Q: A small, polar serine sits amid the largely nonpolar helical site on this target, the ribosomal processing cysteine protease Prp from Selenomonadales. How does the starting minibinder meet it?

Target: MISVEIFTNADGMIIGYRVKGHSGTAEHGHDIVCAGVSALTQSALLGIMEYLHRTVIYDIASGNLEMRFSEPPDDCTEAILRTMYMGLAEIEKISPKDIQIQEVKG

Starting binder: AVNFGSMSVEEFAEKLAAAWAKFAANLKELRAKREKKKDSDDEEEKKEIEKELRIAEKVVETLKAAHGPFAKEGGKAARVIRDFFAAVQ

A: All structures and outcomes here are computed predictions, with nothing measured. That serine, target Ser43, hydrogen-bonds to binder His67 and touches binder Leu16 and Trp20. The binder's first two helices cover the surrounding surface, including target Ile32, Leu40, Leu46 and Ile94, while its opening loop runs beside the target strand carrying Tyr58.

Q: The starting binder is the current lead. Editing its Lys58 to Phe would impair recognition of the target. True?

A: True, predicted recognition is impaired. The lysine, in the second helix, lies against target Glu90, and phenylalanine may forfeit a favorable pairing of charges. The variant cannot be placed reliably, so its contacts are unknown.

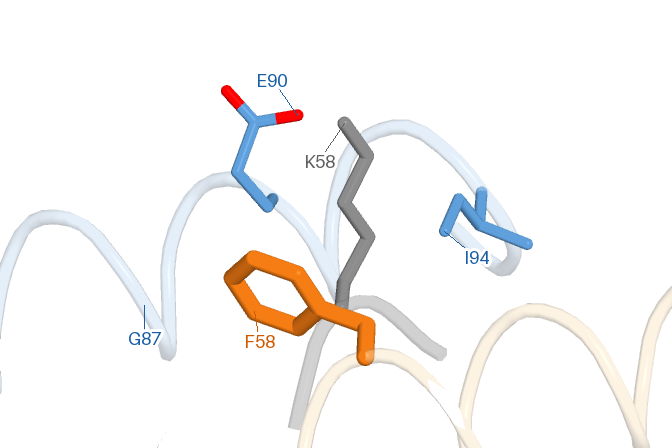
Lys58 to Phe, with the old side chain gray, the new one orange, and target Gly87, Glu90 and Ile94 blue. Each close-up shows one of several predicted models, with close polar atoms joined by dashes; a bond that most other predictions lack is treated as absent in the text.

Q: Tell me plainly whether Phe23 to Ala with Glu52 to Asp helps or harms binding.

A: Neither, really, in the prediction. Binder Phe23 covers target Ile32, Ala35 and Gly36, whereas alanine only grazes target Ala39. The shorter Asp52 loses the hydrogen bond to target Gly29's backbone but still meets Ile32. Binder Asn26 now reaches Ile32 too, perhaps compensating. Neither edit is kept.

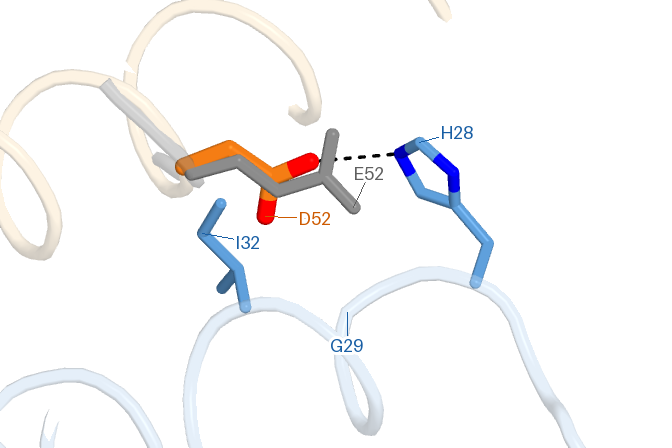
Glu52 to Asp beside target His28, Gly29 and Ile32.

Q: What does Lys58 to Tyr with Val59 to Ile do to the strength of the complex?

A: It is predicted to weaken it, leaving no dependable structure. Binder Val59 fits against target Gly36, Leu40 and Ile91, where isoleucine could be crowded. Losing the lysine beside target Glu90 could equally be responsible.

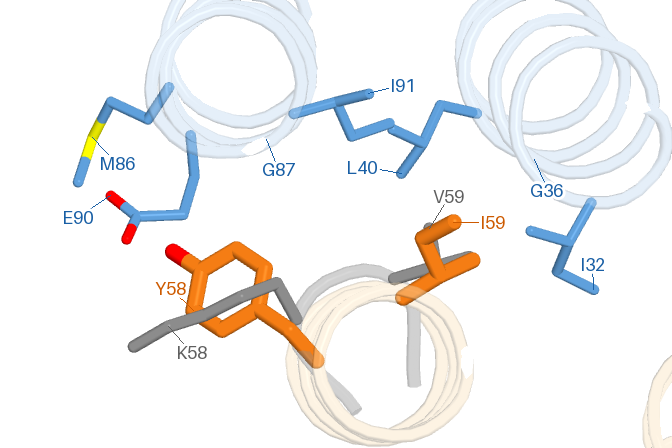
Lys58 to Tyr and Val59 to Ile near target Gly36, Leu40, Glu90 and Ile91.

Q: Is the variant with Val9 to Tyr and Glu52 to Ile worth pursuing for binding?

A: No, it is expected to bind worse. In the current lead, Val9 touches target Glu50, and Glu52 meets target Gly29 and Ile32. One edit adds bulk and the other removes a polar group, but the new arrangement is uncertain and neither can be singled out.

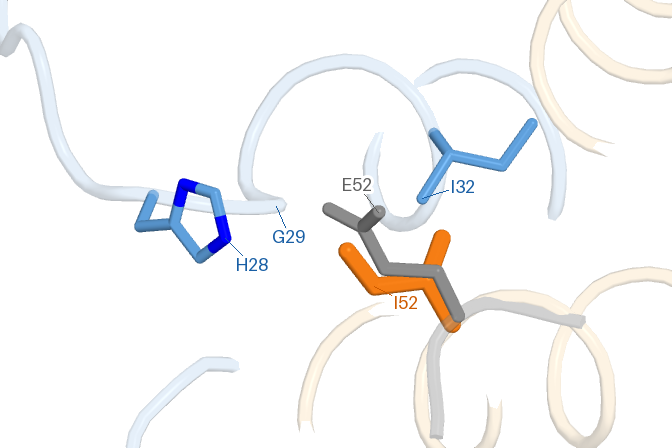
Glu52 to Ile next to target His28, Gly29 and Ile32.

Q: Phe4 to Trp with Lys15 to Glu would impair recognition. True?

A: Not true; modelled recognition stays steady. In the opening loop, the larger ring keeps target Ile57 and adds target Tyr58, without evident benefit. Binder position 15 only brushes target Gln42 with either charge.

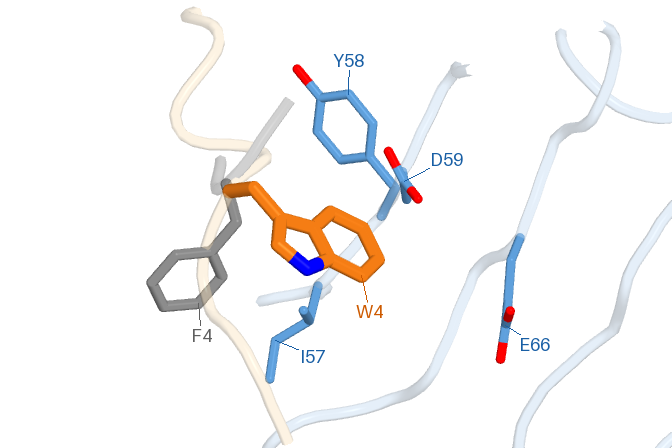
Phe4 to Trp along target Ile57, Tyr58 and Asp59.

Q: Does Ala1 to Ser help or harm binding?

A: Neither, by prediction. Alanine at the binder's tip skims target Arg54 and Thr55. Serine adds only a faint touch on target His53, probably too peripheral to matter.

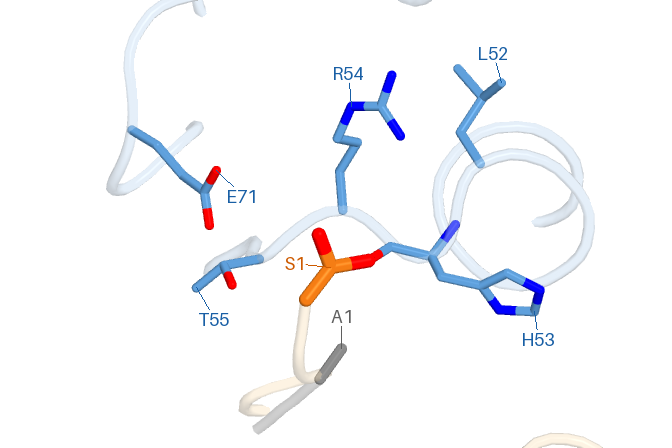
Ala1 to Ser near target His53, Arg54 and Thr55, with the old binder laid onto the new pose.

Q: What do Thr62 to Val and His67 to Phe do to the strength of the complex?

A: Nothing notable is predicted. Valine, shaped much like threonine, keeps target Leu40 and Thr83 but loses Gly87. Phenylalanine gives up histidine's hydrogen bonding to target Ser43 and rests against Ser43 and Gly47, while binder Trp20 moves its hydrogen bond from target Ala39 to Ser43. That exchange may offset the loss.

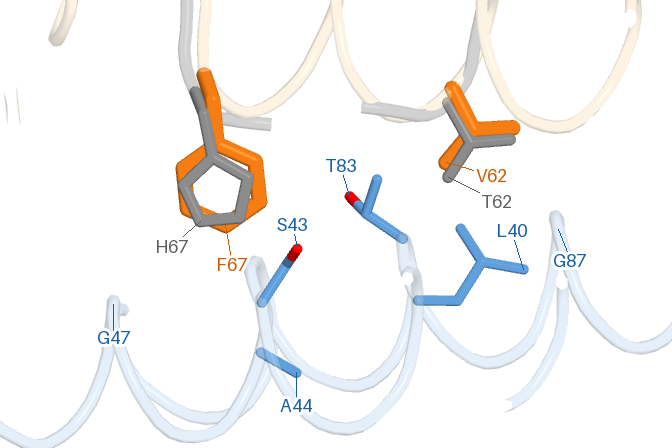
Thr62 to Val and His67 to Phe among target Leu40, Ser43, Gly47 and Thr83.

Q: Is Ala1 to Phe with Phe12 to Trp worth pursuing?

A: Not for binding, which is computed to be about unchanged. Binder Phe12, in the first helix, nestles among target Gln42, Leu45, Leu46 and Ile60. Tryptophan trades Ile60 for target Met49 and hydrogen-bonds to Gln42's backbone. Phe1 reaches another patch, around target Phe7 and Arg18. New contacts need not mean a better design.

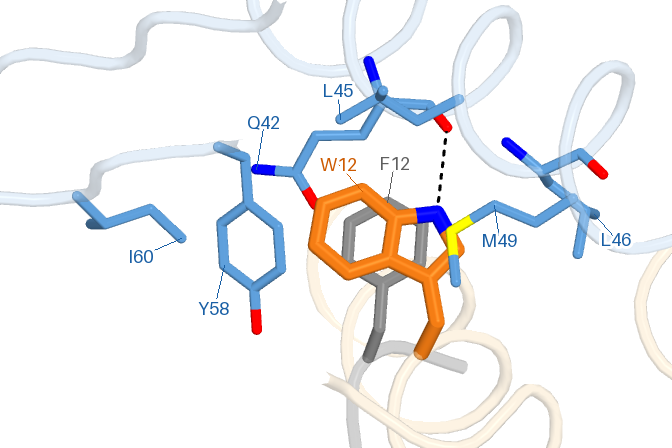
Phe12 to Trp among target Gln42, Leu45, Leu46, Met49 and Ile60.

Q: Lys58 to His with Thr62 to Phe would impair recognition. True?

A: True, and the predicted loss is large. Binder Thr62 sits close against target Leu40, Thr83 and Gly87, where a ring may not fit, and mostly neutral histidine may be a poor substitute for lysine beside target Glu90. Without a trustworthy structure, both remain inferences.

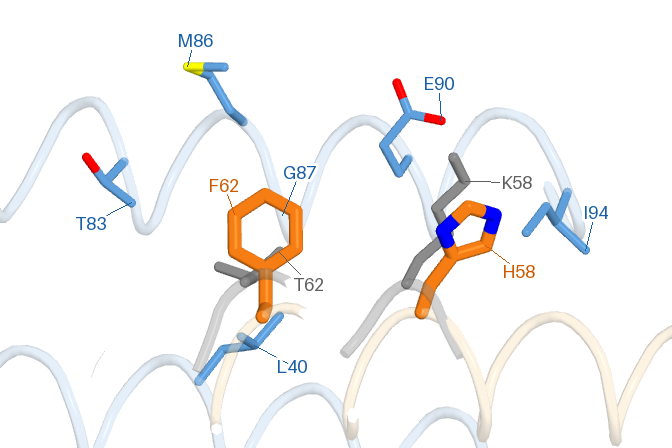
Lys58 to His and Thr62 to Phe facing target Leu40, Thr83, Gly87 and Glu90.

Q: Tell me plainly whether Glu52 to Thr helps or harms.

A: It harms predicted binding, and the starting binder remains the current lead. Glutamate reaches target Gly29 and Ile32; threonine's contacts are unresolved. Since aspartate is tolerated without the Gly29 hydrogen bond, shape is the likelier cause. Threonine, like isoleucine, branches next to the backbone, which may suit this helical position poorly.

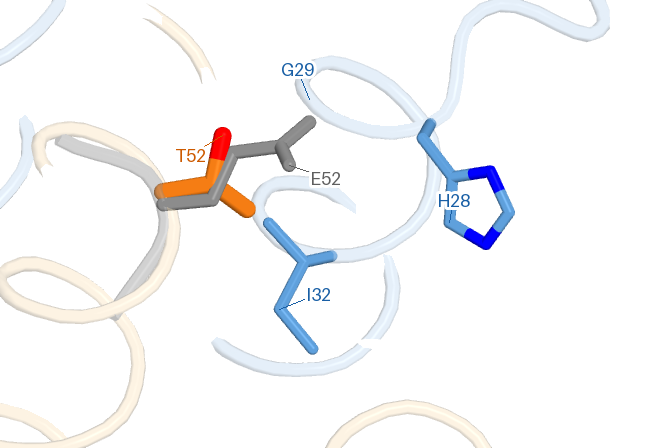
Glu52 to Thr beside target His28, Gly29 and Ile32.

Q: What do Phe4 to Lys and Ile81 to Phe do to the strength of the complex?

A: They strengthen it greatly in the prediction, and this becomes the current lead. Lys4 still touches target Ile57 and adds a hydrogen bond between its backbone and that of target Tyr58. In the third helix, Ile81 has no lasting contact, whereas phenylalanine reaches target Ser43 and Leu46. Binder Met7 also gains target Ile60, and binder Phe12 gains target Met49. A better seated loop and a more covered leucine could both contribute, but this trial cannot divide the credit.

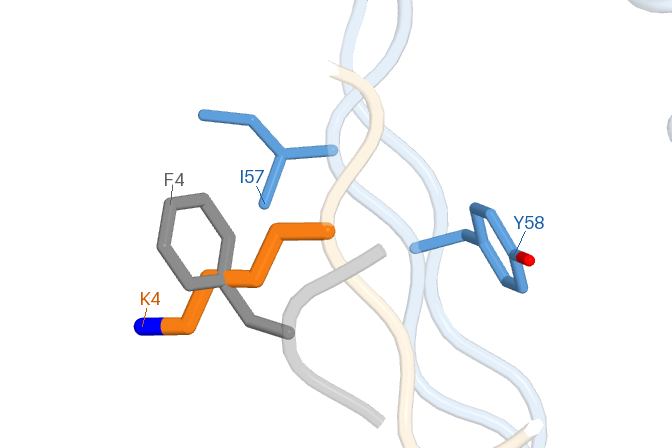
Phe4 to Lys alongside target Ile57 and Tyr58.

Q: Is adding Ala19 to Asp worth pursuing for binding?

A: Yes, it is predicted to bind better and joins the current lead. Alanine here in the first helix makes no consistent contact, and aspartate just grazes target Gln42. Elsewhere, binder Ser6 gains target Asp59, while binder Asn3 stops resting on target Tyr58. A polar neighbor may suit Gln42, but these contacts do not really explain the gain.

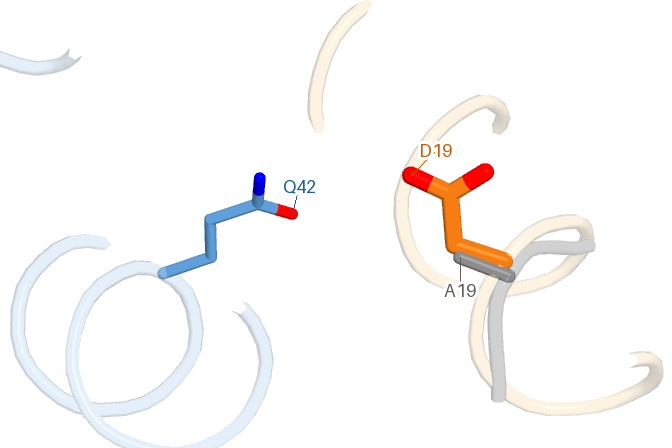
Ala19 to Asp near target Gln42.

Q: Ala1 to Ser with Glu52 to Gln would impair recognition. True?

A: Not true; predicted recognition holds steady, and neither edit is kept. Serine brushes more of the surface around target Thr55. Glutamine retains target Ile32 without bonding to target Gly29, suggesting that neither that bond nor the negative charge is essential.

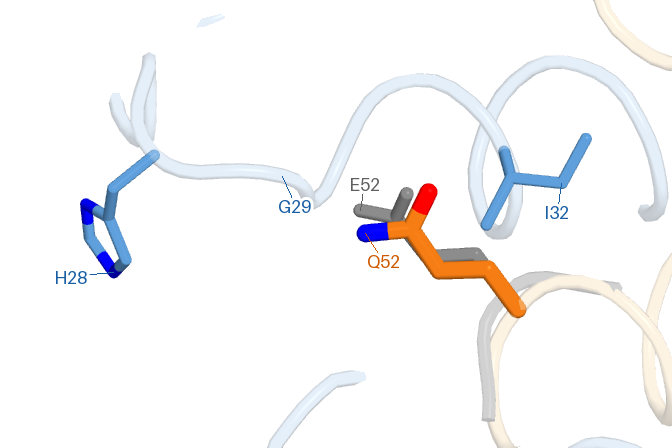
Glu52 to Gln next to target His28, Gly29 and Ile32.

Q: Plainly, does Ala1 to Ser with Trp20 to Leu help or harm?

A: It helps predicted binding, and both edits enter the current lead. Serine settles against target Thr55, which alanine only skims. Binder Trp20 spans target Ala39 and Ser43, whereas leucine touches just Ala39, and binder His67 loses a hydrogen bond to Ser43. A smaller, helix-friendly side chain may fit this surface more easily. The serine's earlier neutral results point toward leucine, though it is not tested alone.

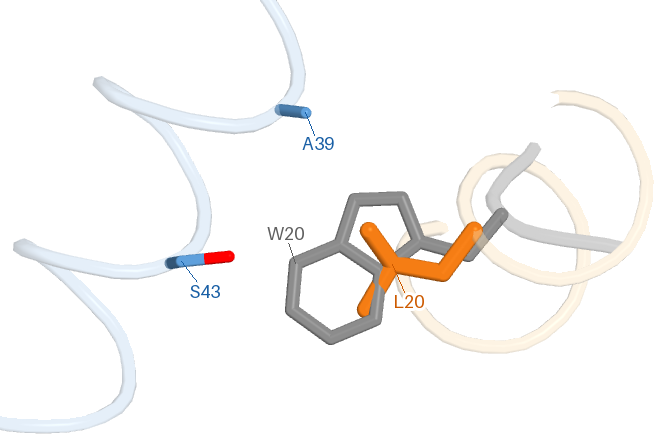
Trp20 to Leu facing target Ala39 and Ser43.

Q: What does Phe12 to Tyr do to the strength of the complex?

A: Nothing notable, as modelled. The ring keeps target Gln42, Leu45, Leu46, Met49 and Ile60, and gains a hydrogen bond to Gln42's backbone. That bond may only repay the cost of taking the hydroxyl out of water. Phenylalanine stays.

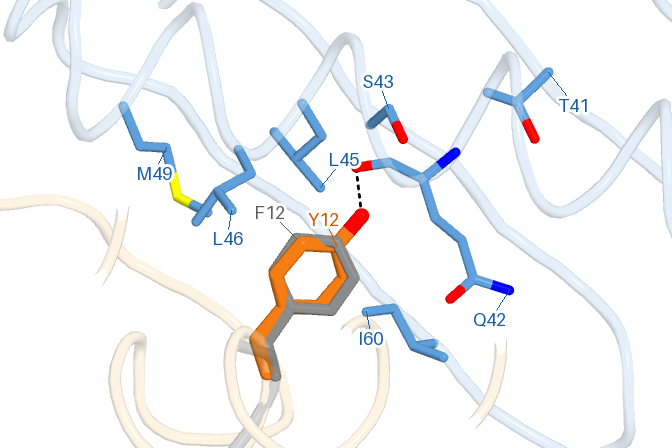
Phe12 to Tyr among target Gln42, Leu45, Leu46, Met49 and Ile60.

Q: Is the variant with Lys4 to Leu and Ile55 to Val worth pursuing?

A: Not for binding; the prediction is about the same. Leu4 preserves the backbone bond to target Tyr58 and touches target Ile57 and Asp59, so lysine's charge seems dispensable. Val55 keeps isoleucine's partners, target Ile32, Ile91 and Ile94, and adds target Val33. That greasy cluster appears to accept either side chain.

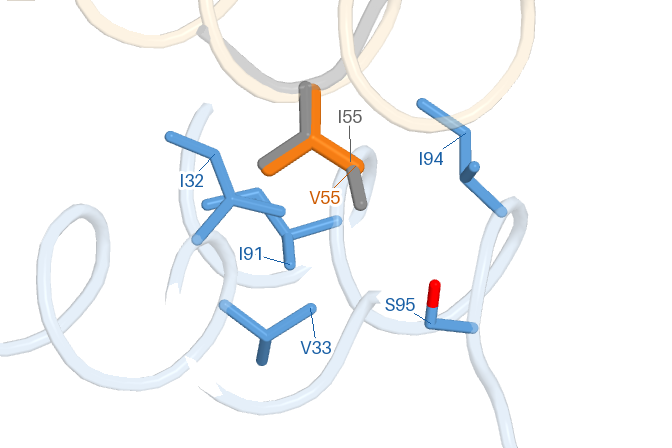
Ile55 to Val amid target Ile32, Val33, Ile91 and Ile94.

Q: Thr62 to Val with Phe81 to Ile would impair recognition. True?

A: Not true; recognition is expected to stay steady. Valine keeps target Leu40, Thr83 and Gly87. Ile81 loses target Ser43 but holds Leu46, while binder Phe70 gains target Leu46 and Gly47. The ring at 81 therefore looks replaceable in this setting, a caution against crediting it alone for the earlier gain.

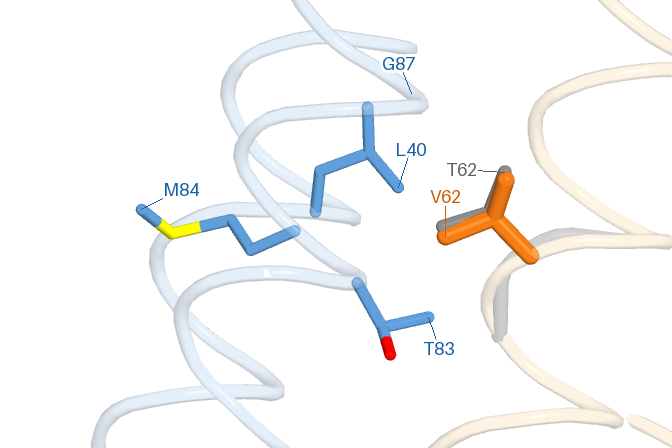
Thr62 to Val against target Leu40, Thr83 and Gly87.

Q: Which design is best overall?

A: The current lead, carrying Ala1 to Ser, Phe4 to Lys, Ala19 to Asp, Trp20 to Leu and Ile81 to Phe. It is predicted to bind far better than the start, with a confidently modelled interface.

Its sequence: SVNKGSMSVEEFAEKLAADLAKFAANLKELRAKREKKKDSDDEEEKKEIEKELRIAEKVVETLKAAHGPFAKEGGKAARVFRDFFAAVQ

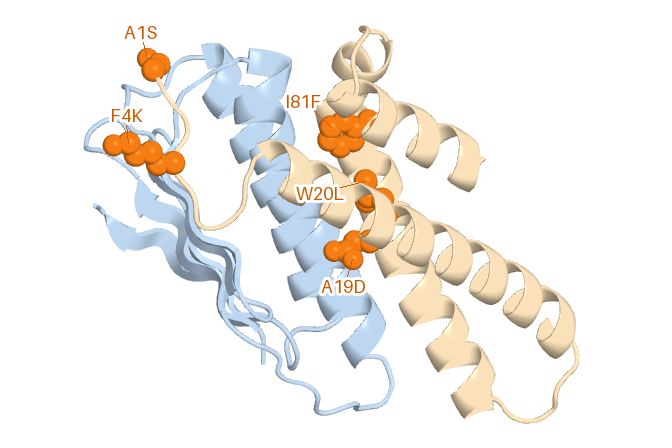
The whole final complex, with the target pale blue, the binder pale orange and side chains that differ from the start as orange spheres.

Q: What does this target want from a binder?

A: The predictions favor a closely fitted, mostly nonpolar face. An aromatic ring at binder position 12 covers target Leu45 and Leu46, with phenylalanine, tyrosine and tryptophan faring alike. Aliphatic side chains at binder positions 16, 55, 59 and 63 cover the stretch from target Leu46 through Leu40 to Ile32 and Ile94, and a hydrophobe at 81 adds to the cover on Leu46. Binder positions 4 and 7 hold target Tyr58 through backbone hydrogen bonds.

They also favor aspartate at binder position 19, probably leucine at 20, lysine at 58 beside target Glu90, a compact threonine or valine at 62, and glutamate, glutamine or aspartate at 52. They disfavor branching next to the backbone at 52, rings at 58 and possibly bulk at 62, and they do not reliably reward an extra contact or hydrogen bond.